# Designing a minibinder against a Lachnospiraceae oxidoreductase domain protein

The surface this binder covers is a set of β-strands and their neighbouring loops, where hydrophobic side chains lie among polar and charged ones. It belongs to a Gfo/Idh/MocA-like oxidoreductase C-terminal domain-containing protein from Lachnospiraceae, and the sequence shown may be a single domain.

Target sequence: MWILEDVLYIPMKNTNTIKYDFIASSYTHYFNQKQKKRAAGKYPHKVIDMLKEENLNKIKKMTRLENNWNGTGGSAFSDTAIHFFESIIGALVKQPQIAPTGRNSLLMQYEKEDKSLLAFEVGERKTEKVYIPGGDFSLAQVQIFTENVSQRINESVECFYESGEN

Starting minibinder, 65 residues: MKVKNVKVKVPYKGKEYTFTLPFLEDESPDIALILKFKSLDDGEEKPLAVHQDNKKDKLTAYIIE

Backbone model:
Amino acid sequence: MWILEDVLYIPMKNTNTIKYDFIASSYTHYFNQKQKKRAAGKYPHKVIDMLKEENLNKIKKMTRLENNWNGTGGSAFSDTAIHFFESIIGALVKQPQIAPTGRNSLLMQYEKEDKSLLAFEVGERKTEKVYIPGGDFSLAQVQIFTENVSQRINESVECFYESGEN
Amino acid sequence: MKVKNVKVKVPYKGKEYTFTLPFLEDESPDIALILKFKSLDDGEEKPLAVHQDNKKDKLTAYIIE
């Protein structure tokens, strides 16, 4: 059943109003399932390599973003940040959905069917973890860490998918 | 954690769209999430990257292509 739209539907007053739903479970799950299904029926290890290669290619494209690339003052990415993002992605056991931010950082997000979210914003100097159980933003839990970034992400992701743990 | 709804204007393909998005008010650090939206005009679903900057009390959003 697809009812998340009713929770996050906020009508806008102009004619180009974009309705949105609370998406983390729907979009990231849909995207990952589509890629897994294409490859898993023939080459299971190829699915893992495909997702990682897609993420690395997205990071390469981020090197081309110039100042104000998002229309709201987003900065270009430093070489140091780009290399760090590539190192992190290369070390992850499970691939997240990723997006650039406007603040020289990489957003990484995982989701479950129960609409729980696990997100990390990886920057040069800190990583910020957000966990939202069951899609309930009022229950959000936030942590900051500065060391052992890929290890801490992998541990968090393992817990997130095992038995519904945080 | 307290949540308030804030309006954010997002340019996309020569148009401007207004979203009402959740903002986490408590002493939370800067956060970033991917939210999904569906256009009421054509039903197309697109991901929206959203991030808070609590130092500036600002929420930024843009559509991921």
């Amino acid at each position: 059943m697809w009812i998340l739209e009713d929770v996050l539907y906020i009508p806008m007053k102009n004619t180009n109003t974009i309705k949105y739903d609370f998406i983390a479970s729907s979009y990231t799950h849909y995207f990952n399932q589509k890629q897994k299904k294409r490859a898993a029926g023939k080459y299971p290890h190829k699915v893992i390599d495909m997702l990682k290669e897609e993420n690395l290619n997205k990071i390469k494209k981020m090197t081309r973003l110039e100042n104000n690339w998002n229309g709201t003052g987003g900065s270009a990415f430093s070489d140091t940040a780009i290399h760090f993002f590539e190192s992190i992605i290369g070390a992850l056991v499970k691939q997240p959905q990723i997006a650039p931010t406007g603040r020289n950082s990489l957003l990484m997000q995982y989701e479950k069917e129960d609409k729980s979210l696990l997100a990390f914003e990886v920057g040069e100097r800190k990583t910020e973890k957000v966990y939202i159980p069951g899609g309930d933003f009022s229950l959000a839990q936030v942590q900051i860490f500065t060391e052992n970034v890929s290890q801490r992400i992998n541990e968090s992701v393992e817990c997130f998918y095992e038995s519904g743990e945080n | 954690m307290k949540v308030k709804n804030v309006k954010v204007k997002v340019p996309y393909k020569g148009k401007e769209y207004t979203f009402t998005l959740p903002f986490l008010e408590d002493e939370s650090p800067d956060i970033a999430l991917i939210l999904k939206f569906k256009s009421l005009d054509d039903g197309e679903e697109k991901p929206l990257a959203v991030h808070q900057d609590n130092k500036k009390d600002k929420l930024t959003a843009y559509i991921i292509e």

All structures and binding outcomes here are computational estimates, and none has been measured. Each trial applies its mutations to the best design so far, and mutations are always in the binder.

## Trial 1: K36Y and Y62R

K36, in binder strand 3, rests against target I23. Y62, in strand 5, contacts target W69 and N70 and hydrogen-bonds to the backbone of P100. The variant ranks worse and has no reliably predicted binding position. Losing the tyrosine's contacts may matter, but either mutation could be responsible.

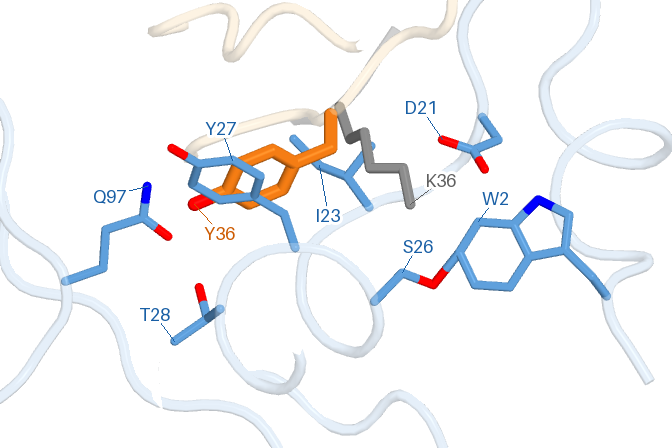
K36Y laid onto the earlier design's pose, with the old side chain gray, the new one orange and target residues, including W2, D21 and I23, blue. Here and below, any dashes link polar atoms that lie close in one sampled model; the description keeps to bonds found in a majority of the models.

## Trial 2: F19W and D41E

F19 in strand 2 lies against target I18 and Y20, while loop residue D41 has no consistent contact. The pair is predicted to be harmful. The binder's placement becomes uncertain, so crowding by the larger tryptophan is only a possibility.

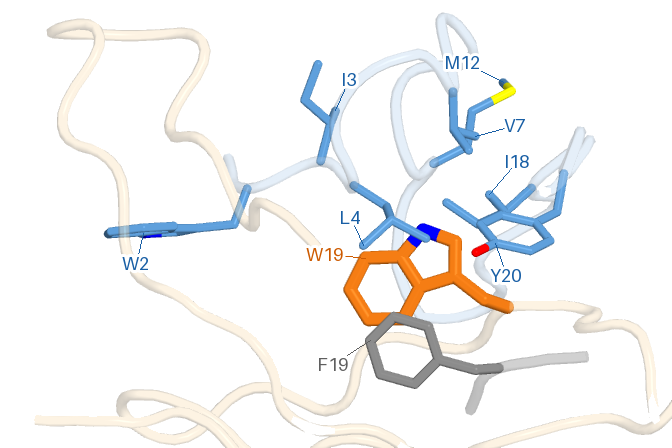
F19W among target residues including L4, I18 and Y20.

## Trial 3: L33A and K38G

Both positions are in strand 3, where L33 touches target I132 and F137 and K38 forms a salt bridge with target E5. This design ranks worse. No dependable complex emerges, but the mutations remove hydrophobic surface and a charge pair, and glycine may also loosen the strand.

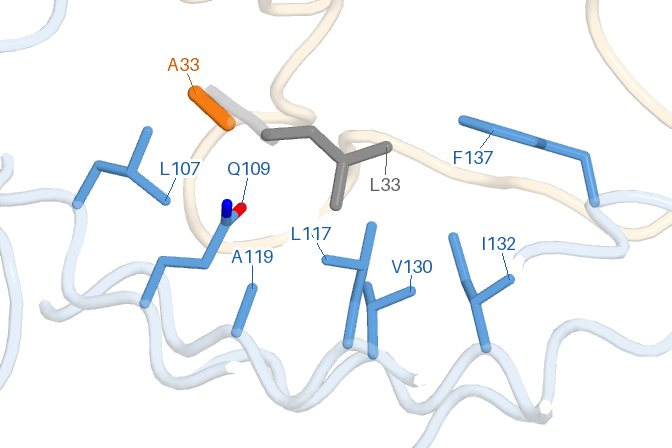
L33A overlaid on the earlier pose, near target V130, I132 and F137.

## Trial 4: K36L and L48F

K36 contacts target I23, and L48 in strand 4 has no regular target partner. Together the mutations are predicted to be harmful. Both new side chains are hydrophobic, but with the pose unresolved, contacts cannot explain the result.

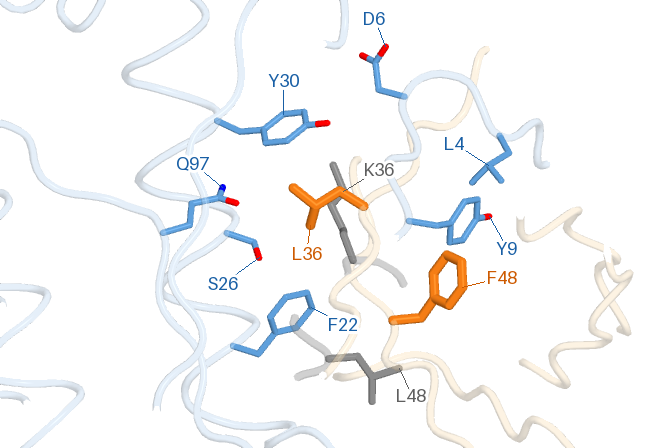
K36L and L48F with target residues including L4, F22 and Q97.

## Trial 5: I31E and A32E

In strand 3, I31 meets target V130 and V142, and A32 sits against target L107 and E121. The double glutamate ranks worse and cannot be placed with confidence. It probably costs energy to bury two charges against hydrophobic residues, especially beside the target's acidic E121.

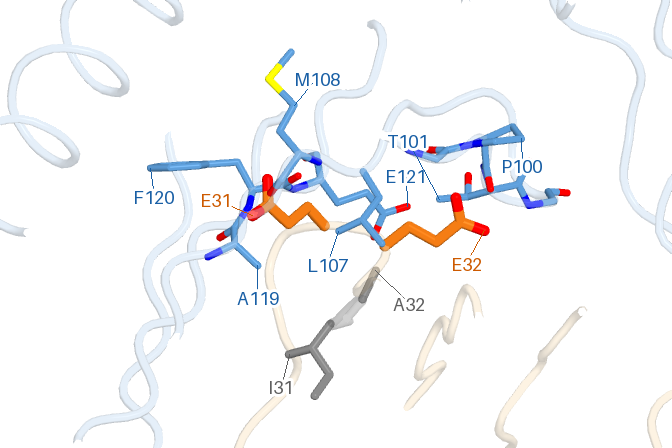
I31E and A32E laid onto the earlier pose, with target L107, A119 and E121.

## Trial 6: Q52M and Y62L

Q52 in strand 4 makes a backbone hydrogen bond to target R103, and Y62 engages target W69, N70 and P100. The changes are predicted to be harmful, and the binding geometry is unclear. Leucine lacks tyrosine's ring and hydroxyl, a plausible cost, although Q52M may contribute.

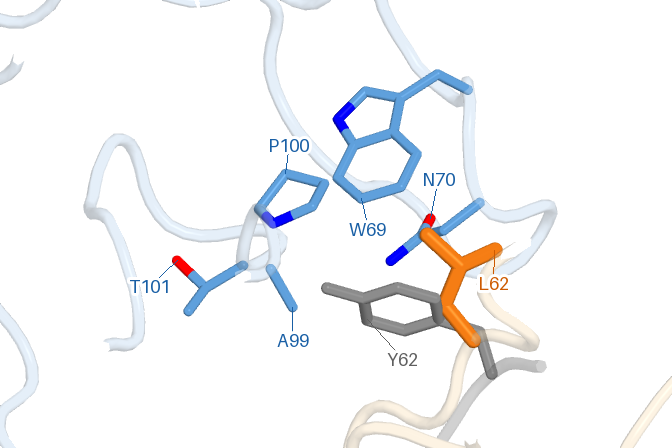
Y62L overlaid on the earlier pose, beside target W69, N70 and P100.

## Trial 7: L40Y and Y62S

Loop residue L40 only grazes target T17, while Y62 lies against target W69 and N70 and bonds to P100. The result ranks worse, with no trustworthy pose. Serine keeps a hydroxyl but is probably too short to stand in for tyrosine; the effect of L40Y cannot be separated.

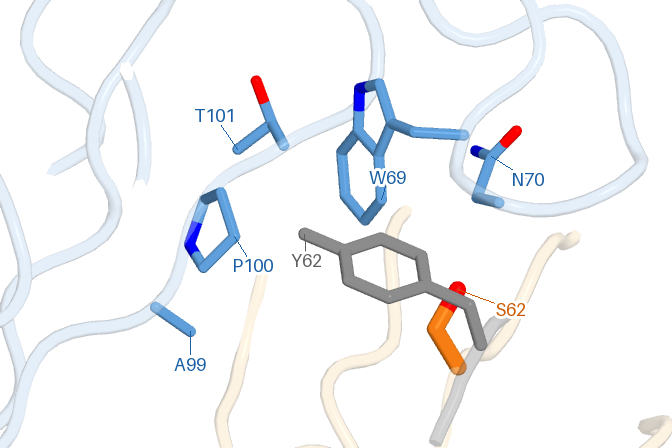
Y62S with target W69, N70 and A99 to T101.

## Trial 8: K15R, K36G and L40V

K15 in strand 2 has no lasting contact, K36 touches target I23, and L40 brushes target T17. This combination is predicted to be harmful, so the starting design remains the best so far. The variant's placement is uncertain. Tyrosine, leucine and glycine at position 36 all accompany setbacks, which suggests that the lysine is useful, though it is never changed alone.

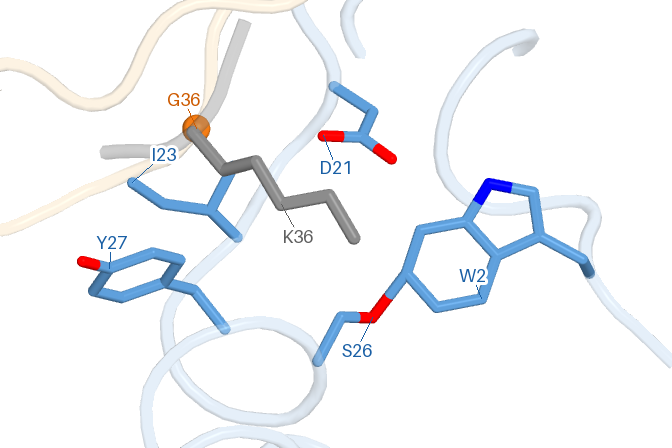
K36G laid onto the earlier pose, near target W2, D21 and I23.

## Trial 9: N5L, P47E and A49V

N5 in strand 1 makes no consistent contact. In strand 4, P47 just reaches target Q97 and A49 just reaches target A99. The variant ranks far better and becomes the best design so far.

E47 now hydrogen-bonds to target Q97, V49 lightly touches target A99, P100 and L107, and L5 has no regular partner. The binder shifts, bringing Y62 against target T101 and taking M1 off target A140. The new hydrogen bond may help, as may a more regular strand, since proline disrupts β-structure and valine favors it. No single mutation can take the credit.

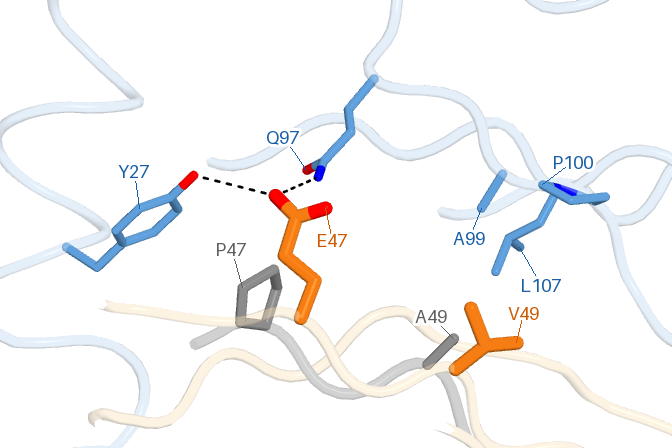
P47E and A49V with target Q97, A99, P100 and L107.

## Trial 10: L21V and I34Y

L21 in strand 2 has no stable contact. I34 in strand 3 nestles among target Q97, A99, L107 and Q109, with a backbone hydrogen bond to Q109. The pair is predicted to be very harmful, and no reliable pose remains. A likely explanation is that tyrosine is too large for the isoleucine's site, though L21V could also affect the fold.

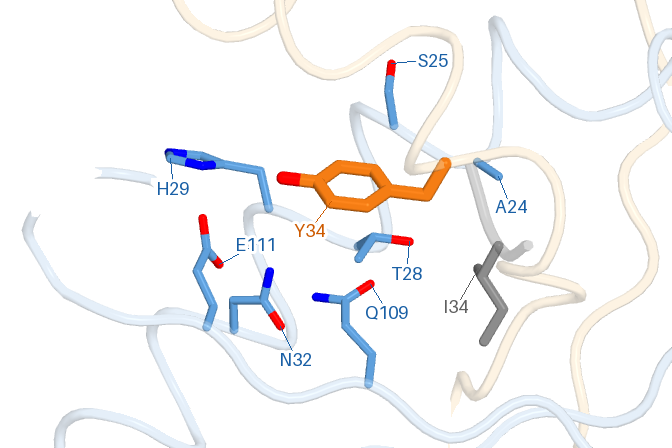
I34Y with target residues including S25, Q109 and E111.

## Trial 11: P29T and H51L

Loop residue P29 touches target V142. H51 in strand 4 leans on target R103 and hydrogen-bonds to the backbone of G102. With both replaced, the design ranks far better, and the mutations are carried forward.

T29 contacts target E128, V142 and I144, while L51 lies against target T101 and R103. In the shifted pose, M1 trades side contact with target S138 for A140 and V142, I31 leaves target V142, and T60 leaves target T72. A less constrained loop and nonpolar packing at position 51 may together outweigh the lost hydrogen bond.

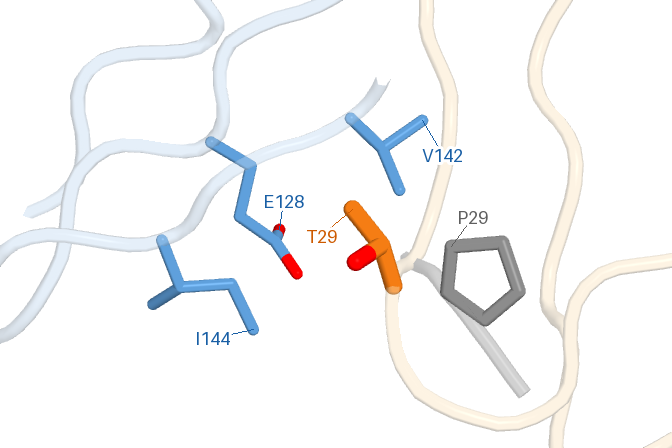
P29T beside target E128, V142 and I144.

## Trial 12: M1A and S28K

The N-terminal M1 shares a backbone hydrogen bond with target S138 and touches A140 and V142. Loop residue S28 skims target I144. The mutations are predicted to be harmless, but bring no gain and are not kept.

A1 retains only the backbone bond, and K28 has no consistent contact. The binder moves so that E27 meets target V142 and D30 meets target R103, which may offset the lost methionine contacts.

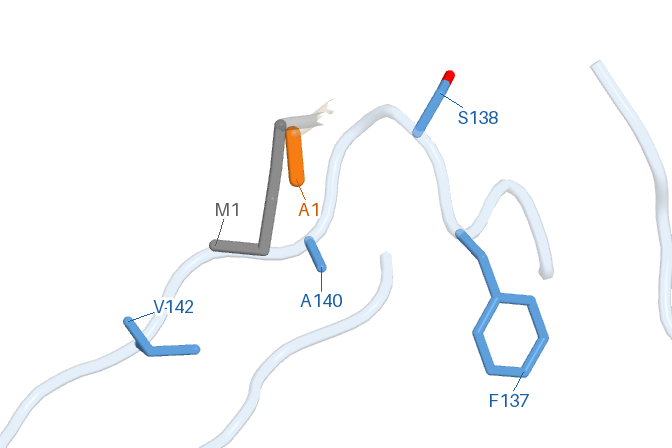
M1A with target F137, S138, A140 and V142.

## Trial 13: A32Y, F37I and L51A

A32 sits against target L107 and E121, F37 in strand 3 against target F22, and L51 against target T101 and R103. This variant ranks far worse.

Y32 keeps the alanine's partners, adds target T101 and R103, and hydrogen-bonds to R103. I37 touches target L4, while A51 loses contact. As the pose shifts, D30 gains a salt bridge with target R103, but I31 loses its backbone bond to that residue. The added contacts apparently fail to make up for the lost ones, although the three mutations cannot be judged separately.

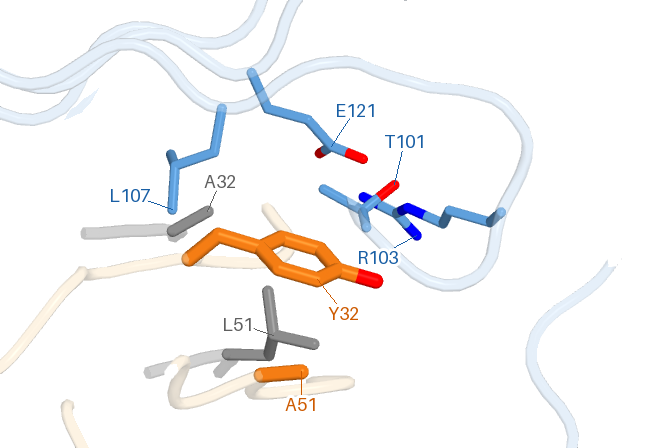
A32Y and L51A with target T101, R103, L107 and E121.

## Trial 14: E27A and I64L

Both residues are in loops: E27 has no regular contact, and I64 grazes target A99. The pair is predicted to be helpful and joins the best design so far.

L64 now packs against target A99, and a shift brings L35 against target F137. Leucine's different branching may fit more snugly. A27 makes no steady contact, so any benefit from removing the charge is probably indirect.

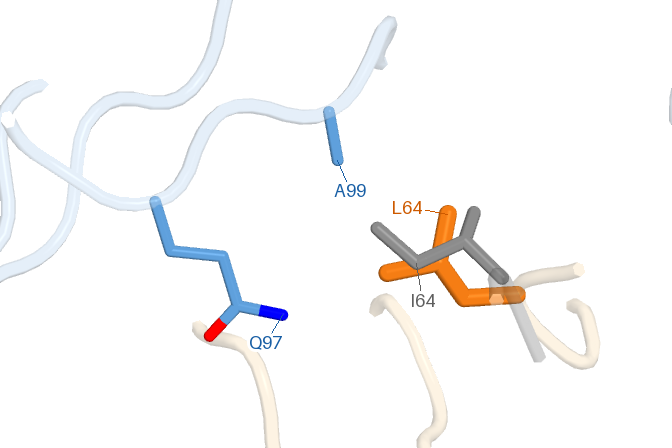
I64L beside target Q97 and A99.

## Trial 15: M1T and E45D

M1 contacts target S138 and A140 and holds its backbone bond to S138. E45 in strand 4 has no consistent partner at this stage. The design ranks about the same and is not adopted. In the shifted pose neither new residue keeps contact with the target, suggesting that even the N-terminal hydrogen bond is dispensable.

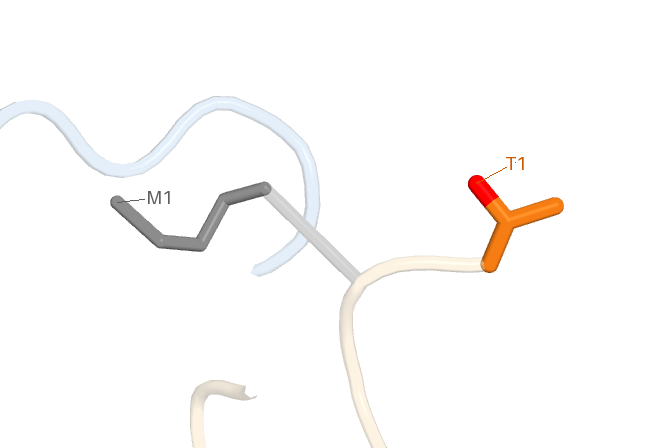
M1T with the old binder laid onto the new pose and no target residue close enough to draw.

## Trial 16: L5Y, S28A and I31K

L5 now rests on target I10, and S28 brushes target V142. I31 touches target V130 and makes a backbone hydrogen bond to R103. The trio is predicted to be harmful.

The binder shifts, Y5 only skims target F137, and A28 lightly touches target V142 and I144. K31 keeps the backbone bond and lies against target V130 and V142. A charge beside these valines may be unfavorable, consistent with I31E in trial 5, but losing the contact with target I10 could also matter.

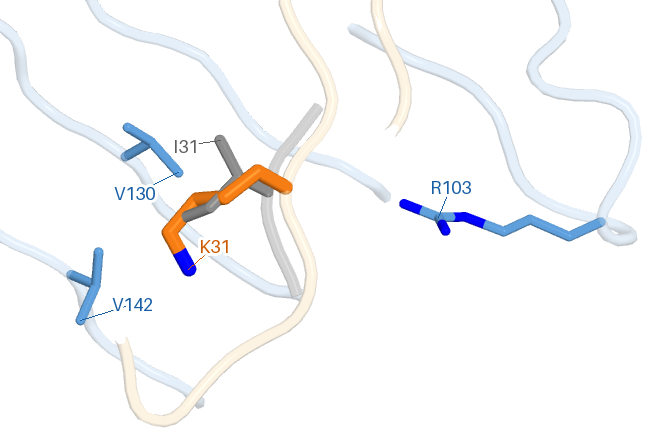
I31K with target R103, V130 and V142.

## Trial 17: Y17V and D41W

Y17 in strand 2 contacts target W2, while D41 has no lasting partner. The ranking is essentially unchanged, and neither mutation is kept. After a shift, V17 meets target Y20 and W41 just reaches target M12, apparently an even exchange of contacts.

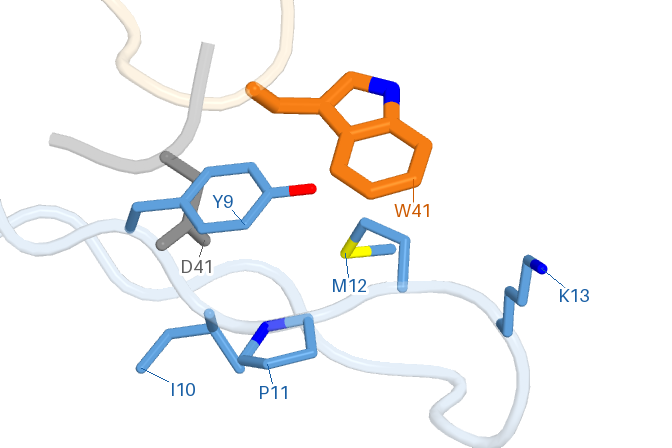
D41W with the old binder laid onto the new pose, beside target Y9 to K13.

## The final design

The best design overall comes from trial 14 and carries N5L, E27A, P29T, P47E, A49V, H51L and I64L. It ranks far better than the start, and its interface is predicted with confidence.

Final sequence: MKVKLVKVKVPYKGKEYTFTLPFLEDASTDIALILKFKSLDDGEEKELVVLQDNKKDKLTAYILE

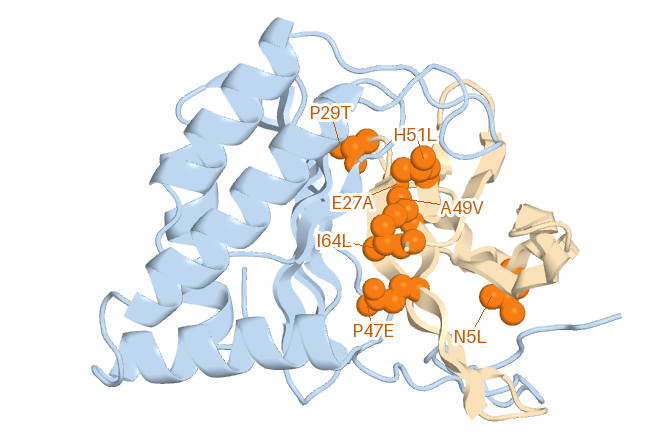
The whole final complex, with the target pale blue, the binder pale orange and side chains that differ from the start as orange spheres.

## What this target wants from a binder

Every trial combines mutations, so preferences at single positions are inferences. The predictions favor a hydrophobic stretch in strand 3: I31 on target V130, a small A32 against target L107 and E121, and I34 among target Q97, A99, L107 and Q109. Nonpolar V3, P22, L24 and L35 gather around target F137.

Around this core, they favor threonine at 29 beside target V142 and I144, a hydrogen-bonding glutamate at 47 for target Q97, leucine at 51 against target T101 and R103, and aliphatic residues at 49 and 64 near target A99. They also favor keeping aromatic Y62 by target W69, and K36, which forms a salt bridge with target E111 in the final model. Position 1 appears tolerant.

The predictions argue against charges at 31 or 32, bulky aromatics at 32 or 34, trimming 33 or 51 to alanine, glycine in strand 3, and replacing K36 or Y62.